Biochemist: What are we starting from, and how does it sit?

The target is a pyridoxamine 5'-phosphate oxidase family protein from Varibaculum: MTIPVPLYRLPEAMACFNSASLITLPYGAHVKVHTVDPILEDGRLVIRNARDSALRNGAANPNVTLIWQSPYPHGWSLVVDGQAWANGPNLMIDYESGILHRPRYHNDGPQWVWQDGERPPQ

The binder is an antibody Fv, numbered sequentially along each chain: VH: QITLKESGPTLVKPTQTLTLTCTFSGFSMEWDKMGLSWIRQPPGKALEWLASIYGNDIKYNNPSLKSRLTVTKDTSKNQVVLTMTNMDPVDTATYYCARLGGGFESTGGFDIWGQGTLVTVSS VL: DIQMTQSPSSLSTSVGDRVTITCRASQDISDFLAWYQQKPGKAPKLLIYAADKLYSGVASRFSGSGSGTDFTFTISSLQPEDVATYFCQQELKLPLTFGQGTKLEIK

Here is the predicted structure of the unmutated complex.
Amino acid sequence: MTIPVPLYRLPEAMACFNSASLITLPYGAHVKVHTVDPILEDGRLVIRNARDSALRNGAANPNVTLIWQSPYPHGWSLVVDGQAWANGPNLMIDYESGILHRPRYHNDGPQWVWQDGERPPQ
Amino acid sequence: QITLKESGPTLVKPTQTLTLTCTFSGFSMEWDKMGLSWIRQPPGKALEWLASIYGNDIKYNNPSLKSRLTVTKDTSKNQVVLTMTNMDPVDTATYYCARLGGGFESTGGFDIWGQGTLVTVSS
Amino acid sequence: DIQMTQSPSSLSTSVGDRVTITCRASQDISDFLAWYQQKPGKAPKLLIYAADKLYSGVASRFSGSGSGTDFTFTISSLQPEDVATYFCQQELKLPLTFGQGTKLEIK
Repeated sequence: MTIPVPLYRLPEAMACFNSASLITLPYGAHVKVHTVDPILEDGRLVIRNARDSALRNGAANPNVTLIWQSPYPHGWSLVVDGQAWANGPNLMIDYESGILHRPRYHNDGPQWVWQDGERPPQ
Repeated sequence: QITLKESGPTLVKPTQTLTLTCTFSGFSMEWDKMGLSWIRQPPGKALEWLASIYGNDIKYNNPSLKSRLTVTKDTSKNQVVLTMTNMDPVDTATYYCARLGGGFESTGGFDIWGQGTLVTVSS
Repeated sequence: DIQMTQSPSSLSTSVGDRVTITCRASQDISDFLAWYQQKPGKAPKLLIYAADKLYSGVASRFSGSGSGTDFTFTISSLQPEDVATYFCQQELKLPLTFGQGTKLEIK
């Protein structure tokens, strides 16, 4: 199940999650994954003091993905695609698109979706 | 029930700073992970979105007014405050506080509005 | 910025008539469009969100359709209390932007 997240709704979505995984694309190699805590400033995602490999990969290939996983079973994940560039020690990410995603079909899940990430497990 | 009410001066002189307060009830910005927005409407003109602030202190400002706008919150008073510097007669408008409704799955519009406060900028 | 253009700017019709208002976005906004009703001296009231979804408590004579850049708002049978100005609004991109409005009057 996939629900688009416009930038205006991104702060509400992010508030439902913990750390993200940053995915960068090294040339000719497996993707690189880092655990990160992105902040959102002036409509732009920022990873302060990013790892050197994240900065190099983002500079060479600006296509990056952030994934926040739900802390709950069958909960939503937030997936954000963006265009990255290095600004000193920080990785800057311009928001391109975002989705809320679950591994199950629409008709086998709960009727509402926004509150899953905000509620404790039963 | 969620309610929003705008308060502040109704008359401001050119170059002065406007400070408006939105007092809300029926939710917690931090616990309910909600945001509030400031939207204005000049007489007889379209609505213009100004700024938003969320419980996690994320803020958006309209780029056309970015250097003039500051939005803050005071959770102990259930208030969000808009500050707008260097007011000009063209800033004369009704100023609204509003909430985006329907949760982010539905991408619903602004479903709860304050009554609005008319701010006139003149000498 | 995404510009929202409404047509017509004003409309005068009779009670019981079908009313159609259009809204065009300057860029593809998918279904990220809302419709509002505003009466003089009052805040806007949300009617339709996600282009075609009726907001809770709103009368069923109101409906919306469209996707992409072209959107339509319809009142199936105009009632006297529907005299107001109607606005569309996109929420896909910042800054959030509103149409200039359509004033609806009864003959």

Structural biologist: The structures and binding effects, however plausible, are all computed, not measured. I'll call binder residues heavy or light; the rest are the target's.

The Fv sits on a helical stretch from L7 to C16. Heavy L100, heavy F110, light L94 and light L96 surround Y8. The heavy CDR2 loop covers P11, while the heavy CDR3 backbone hydrogen-bonds to R9.

Biochemist: Which way does light L92R shift affinity?

Structural biologist: Neither way; predicted affinity is about unchanged. In light CDR3, leucine grazes P6 and L7, while arginine grazes P6 and E96 without forming a salt bridge. The start remains the current lead.

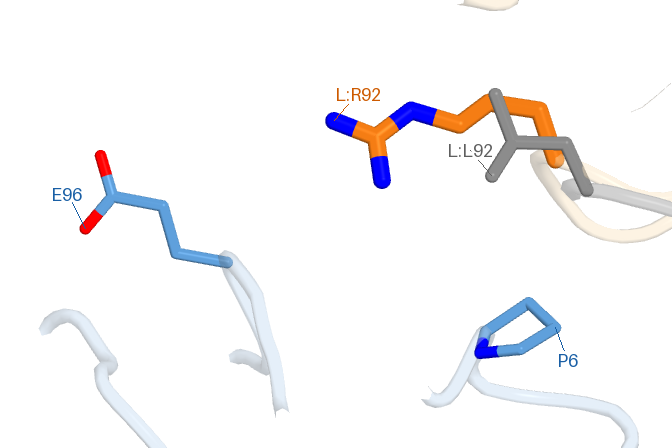
Light L92R near P6 and E96, with the old side chain gray, the new one orange and target residues blue. Each close-up shows one of several predicted models, with close polar atoms joined by dashes; the text goes by what most predictions agree on, which may be fewer bonds.

Biochemist: Will heavy K33N + heavy N56F engage the target more strongly?

Structural biologist: No, far less strongly, by prediction. The lysine lies against A15 and C16, and the original asparagine hydrogen-bonds to the P11 backbone. Both contacts may suffer, but the variant cannot be placed reliably.

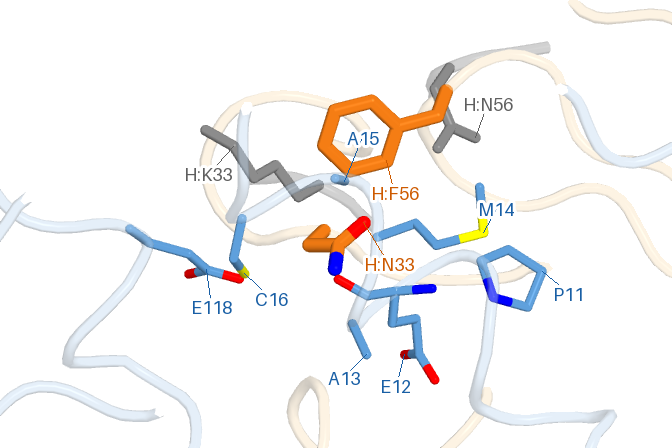
Heavy K33N + heavy N56F overlaid on the earlier pose, near P11, A15 and C16.

Biochemist: Is heavy G102H + light E91D bad news for binding?

Structural biologist: Yes, modelled binding suffers. The glycine has no stable contact, and the glutamate only skims P6, Y8 and R9. With the new pose uncertain, contacts don't explain the loss.

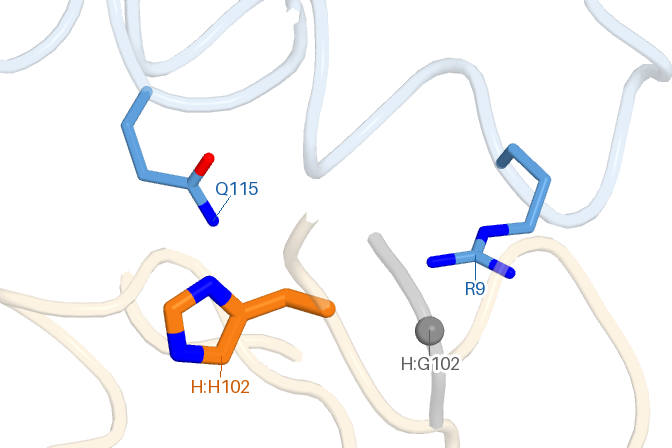
Heavy G102H overlaid on the earlier pose, near R9 and Q115.

Biochemist: Heavy S52T + heavy S106I binds about as well as the current lead. True or false?

Structural biologist: False; it is predicted to bind worse. Heavy S52 hydrogen-bonds to Y8, while heavy S106 has no lasting partner. Branched side chains might crowd either site, though there is no dependable pose to check.

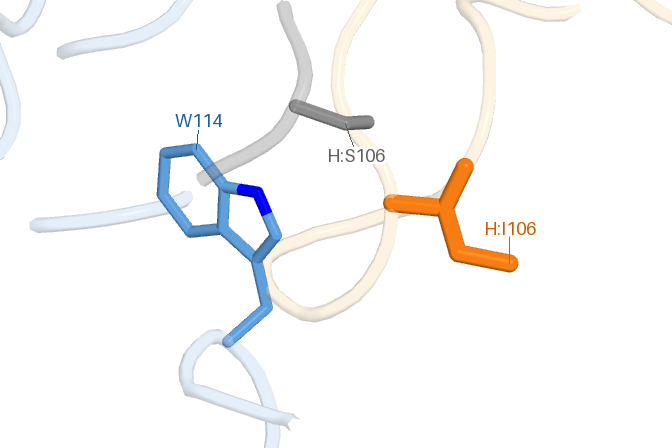
Heavy S106I overlaid on the earlier pose, near W114.

Biochemist: Up, down or flat for heavy D32E + light L94Y?

Structural biologist: Far down, in the prediction. The aspartate makes no consistent contact, but the leucine rests on L7 and Y8, where tyrosine may be too large. That is tentative, given paired mutations and an unresolved pose.

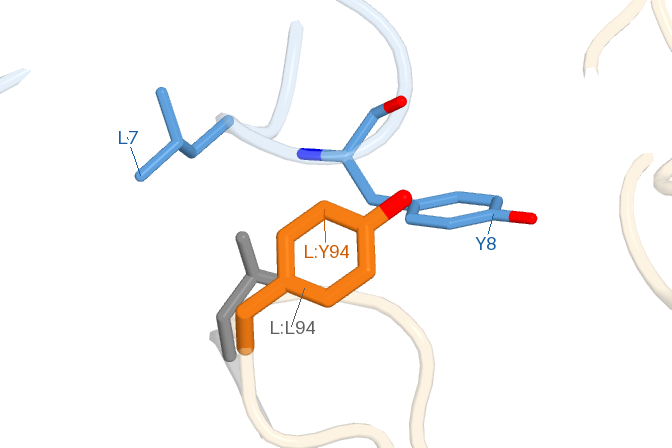
Light L94Y overlaid on the earlier pose, beside L7 and Y8.

Biochemist: Where does heavy G102N + heavy G103I + heavy G108H move affinity?

Structural biologist: Upward; predicted affinity rises, and this becomes the current lead. Heavy 103 trades a backbone hydrogen bond to R9 for packing against R9 and target L100. The asparagine brushes R9 and W112, and the histidine lightly reaches I3, P4 and P6 as well as R9.

The pose shifts: heavy F104 gains F17 and W76, while heavy K33 leaves the helix. Filling out this glycine-rich loop may help, but no single mutation can take the credit.

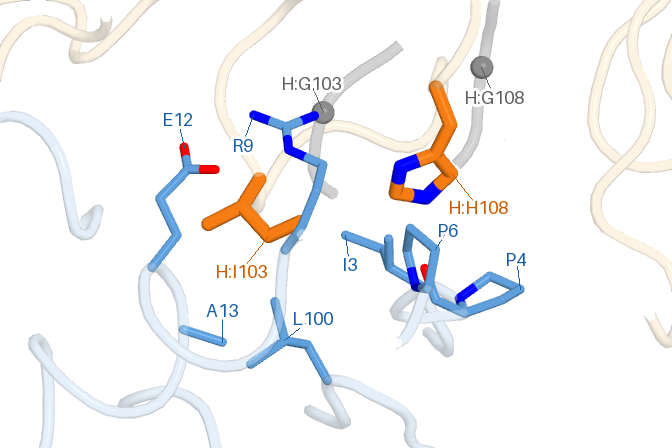
Heavy G103I + heavy G108H near P4, R9 and target L100, with the old binder overlaid on the new pose.

Biochemist: Does adding heavy S106G make it bind more strongly?

Structural biologist: Yes, far more strongly in the model, so it is carried forward. Either residue only grazes I3, but heavy K33 regains A15 and C16, and heavy Y54 hydrogen-bonds to the Y8 backbone. Glycine's backbone freedom may let heavy CDR3 settle and the Fv seat better.

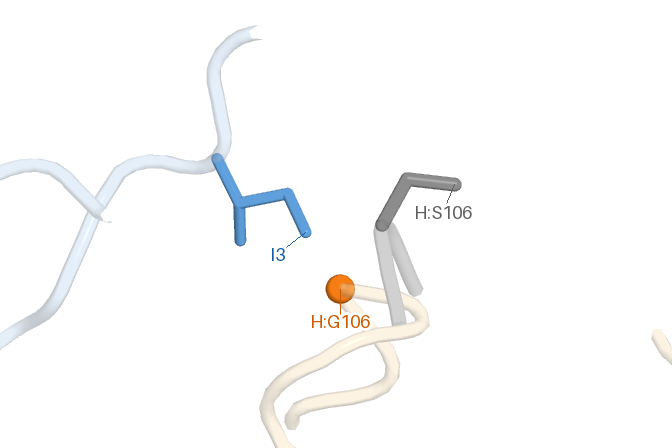
Heavy S106G beside I3.

Biochemist: Frankly, does light L92I hurt?

Structural biologist: Yes, predicted binding suffers. Both side chains sit loosely by P6 and Y8, yet heavy Y54 and heavy N56 lose their hydrogen bonds to the helix. Branching nearer the backbone may nudge the Fv out of position.

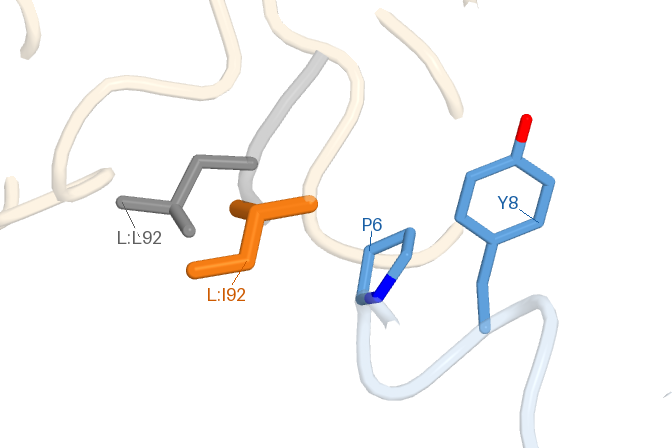
Light L92I near P6 and Y8.

Biochemist: True or false: heavy F104D + light L92I matches the current lead?

Structural biologist: False; computed binding is far worse. The phenylalanine nestles among C16, W76 and target L100, whereas aspartate lies against W112 and V113. Light I92 gains backbone hydrogen bonds with L7 and Y8. Since light L92I alone costs less, vacating that hydrophobic patch probably adds to the damage.

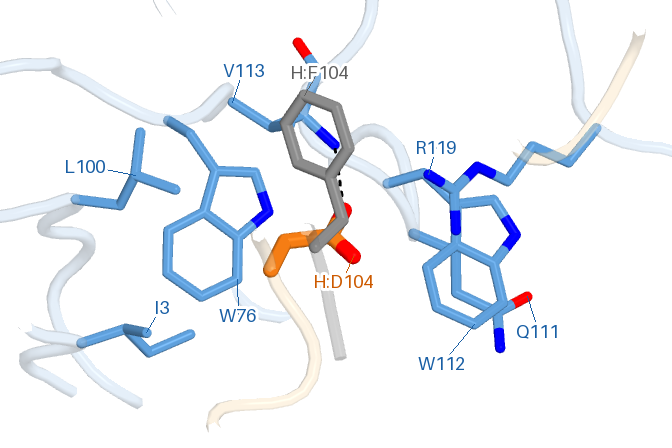
Heavy F104D with target W76, L100, W112 and V113.

Biochemist: Heavy G106L: up, down or flat?

Structural biologist: Sharply down, as modelled. Leucine adds packing on M1 and I3, but heavy H108 loses its hold on P6 and R9. Bulk here seems to displace a more useful neighbour.

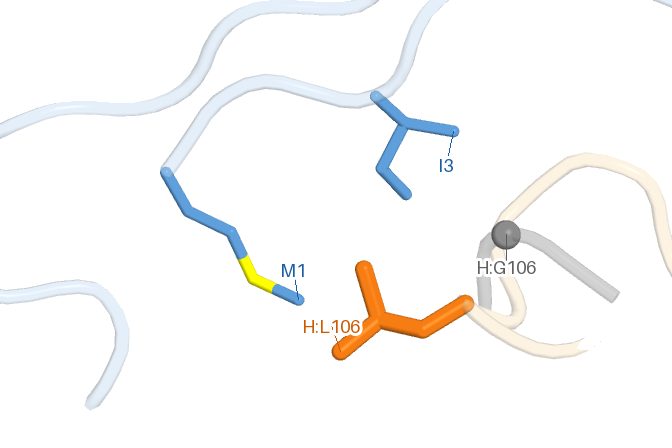
Heavy G106L beside M1 and I3.

Biochemist: In which direction does light L92D take affinity?

Structural biologist: Downward; affinity is expected to drop. Loose contact gives way to backbone hydrogen bonds with L7 and Y8, but heavy N56 loses P11 and heavy H108 stops packing on R9. The local gain may come at the expense of overall fit.

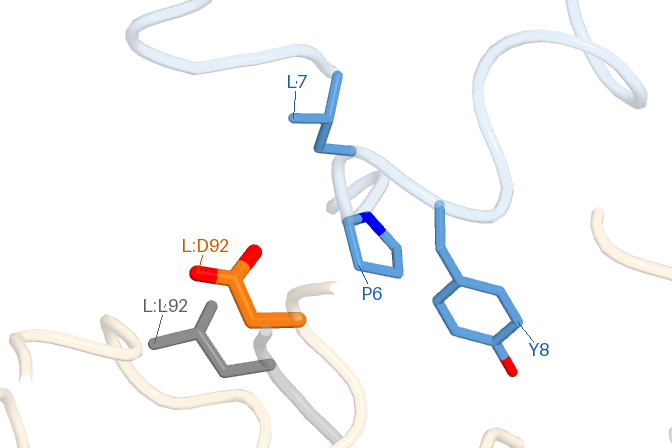
Light L92D near P6, L7 and Y8.

Biochemist: Will heavy I103Q + heavy G106W tighten binding?

Structural biologist: No, it is predicted to be much weaker. Isoleucine presses against R9, A13 and target L100, while the polar glutamine merely skims the helix. Tryptophan reaches I3, V5, R9 and target L100, but heavy H108 loses hydrogen bonds to P4 and R9, echoing the previous round. Either mutation could contribute.

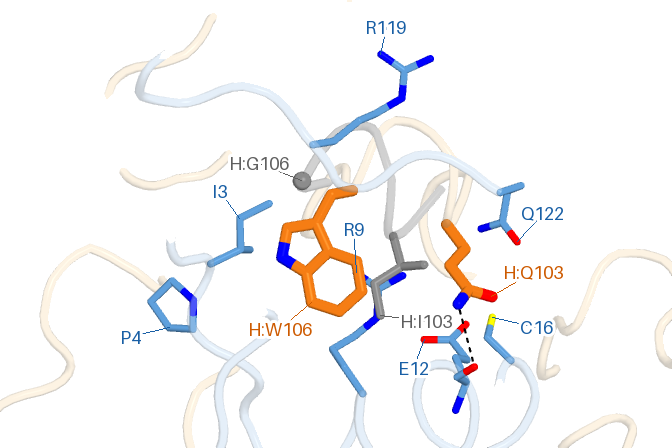
Heavy I103Q + heavy G106W near I3, R9 and E12, with the old binder overlaid on the new pose.

Biochemist: Is heavy K33G bad news?

Structural biologist: Yes, computed binding weakens. Glycine gives up A15 and C16 and scarcely reaches E12. This heavy CDR1 lysine probably contributes through its long aliphatic stem.

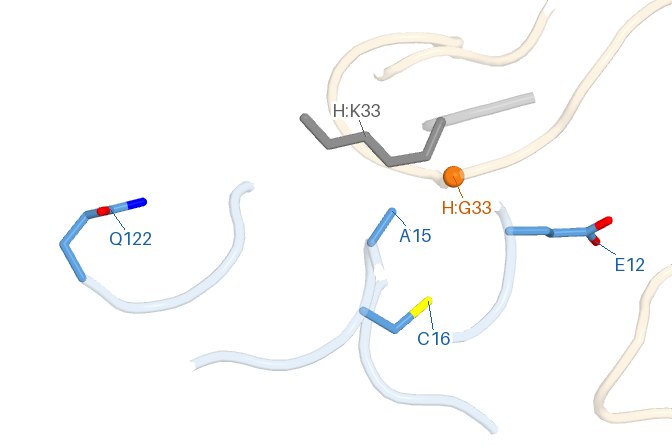
Heavy K33G near E12, A15 and C16.

Biochemist: Claim: heavy L100S + light E91I and the current lead bind about equally. True?

Structural biologist: False; the variant is predicted to bind better and becomes the current lead. Heavy 100 switches from packing on Y8 to hydrogen-bonding with it, still contacting R9. Light 91 does the reverse, exchanging a backbone hydrogen bond for packing on Y8.

That arrangement may better suit tyrosine's polar and aromatic character, though the mutations aren't separated. Elsewhere, the backbones of heavy F27 and heavy G35 gain hydrogen bonds to Q122 and E12, respectively.

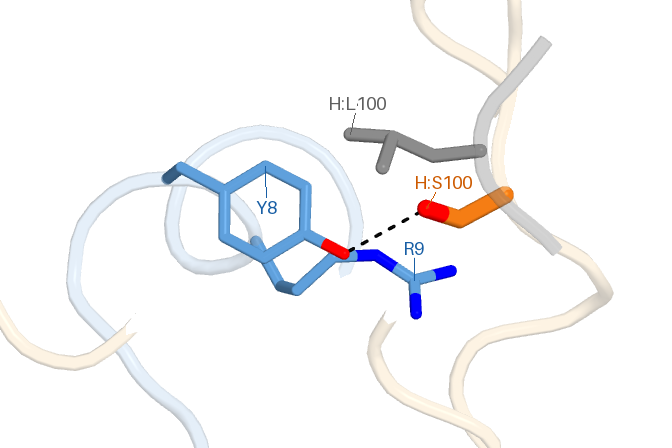
Heavy L100S beside Y8 and R9.

Biochemist: Up, down or flat with heavy N102P?

Structural biologist: Flat, by prediction, so the asparagine stays. It leans on W112, whereas proline just brushes R9. Some heavy CDR1 contacts with the target's tail also go, so these contacts may be dispensable or their loss offset.

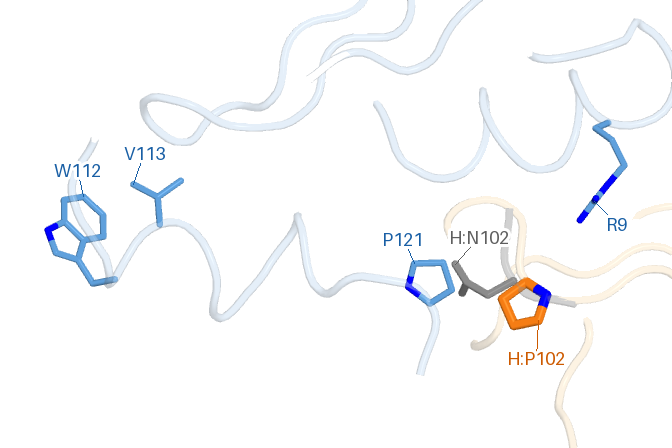
Heavy N102P near R9 and W112.

Biochemist: Which way does affinity go with heavy F27R + heavy N102D + light L92T?

Structural biologist: Downward; modelled affinity drops. Heavy 27 loses its backbone hydrogen bond to Q122, heavy 102 leaves W112, and light 92 stays loosely by P6 and L7. Similar losses are tolerated in the proline round, so contacts alone don't explain this.

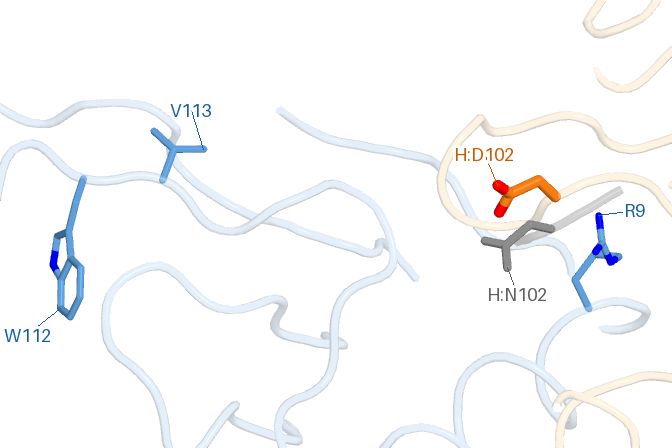
Heavy N102D near R9, W112 and V113.

Biochemist: Which design ranks highest overall?

Structural biologist: The one carrying heavy L100S + G102N + G103I + S106G + G108H and light E91I. It has a confidently modelled interface and is predicted to bind far better than the start.

Its sequence is: VH: QITLKESGPTLVKPTQTLTLTCTFSGFSMEWDKMGLSWIRQPPGKALEWLASIYGNDIKYNNPSLKSRLTVTKDTSKNQVVLTMTNMDPVDTATYYCARSGNIFEGTHGFDIWGQGTLVTVSS VL: DIQMTQSPSSLSTSVGDRVTITCRASQDISDFLAWYQQKPGKAPKLLIYAADKLYSGVASRFSGSGSGTDFTFTISSLQPEDVATYFCQQILKLPLTFGQGTKLEIK

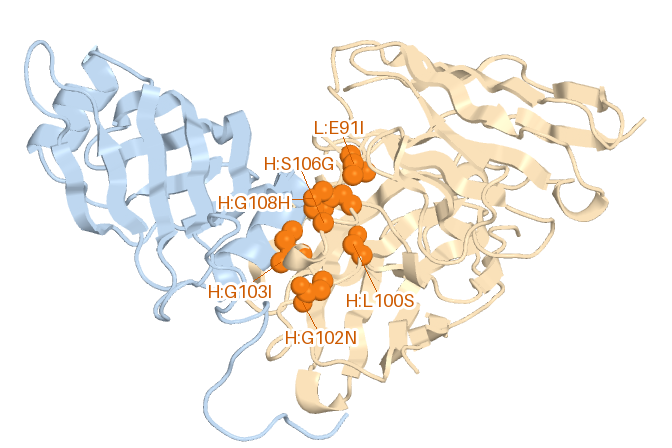
The final complex, with the target pale blue, the binder pale orange and side chains that differ from the start as orange spheres.

Biochemist: So what does this target want from a binder?

Structural biologist: The predictions favor a grip centred on Y8 and R9. Around Y8, that means a small polar partner, heavy S100, alongside hydrophobic heavy F110, light I91 and light L96. R9 is held by heavy I103, heavy H108 and their loop's backbone. Aromatic heavy F104 covers the patch around W76, and the long heavy K33 reaches A15 and C16. Heavy Y54, heavy N56 and heavy Y60 hydrogen-bond to the helix backbone.

The clearest single preference is glycine at heavy 106, where bulk adds contacts yet lowers predicted affinity. The predictions also disfavor trimming heavy K33 to glycine and putting isoleucine or aspartate at light 92. Less certainly, because the evidence comes from combined mutations, they argue against aspartate at heavy 104 and aromatic rings at heavy 56 or light 94.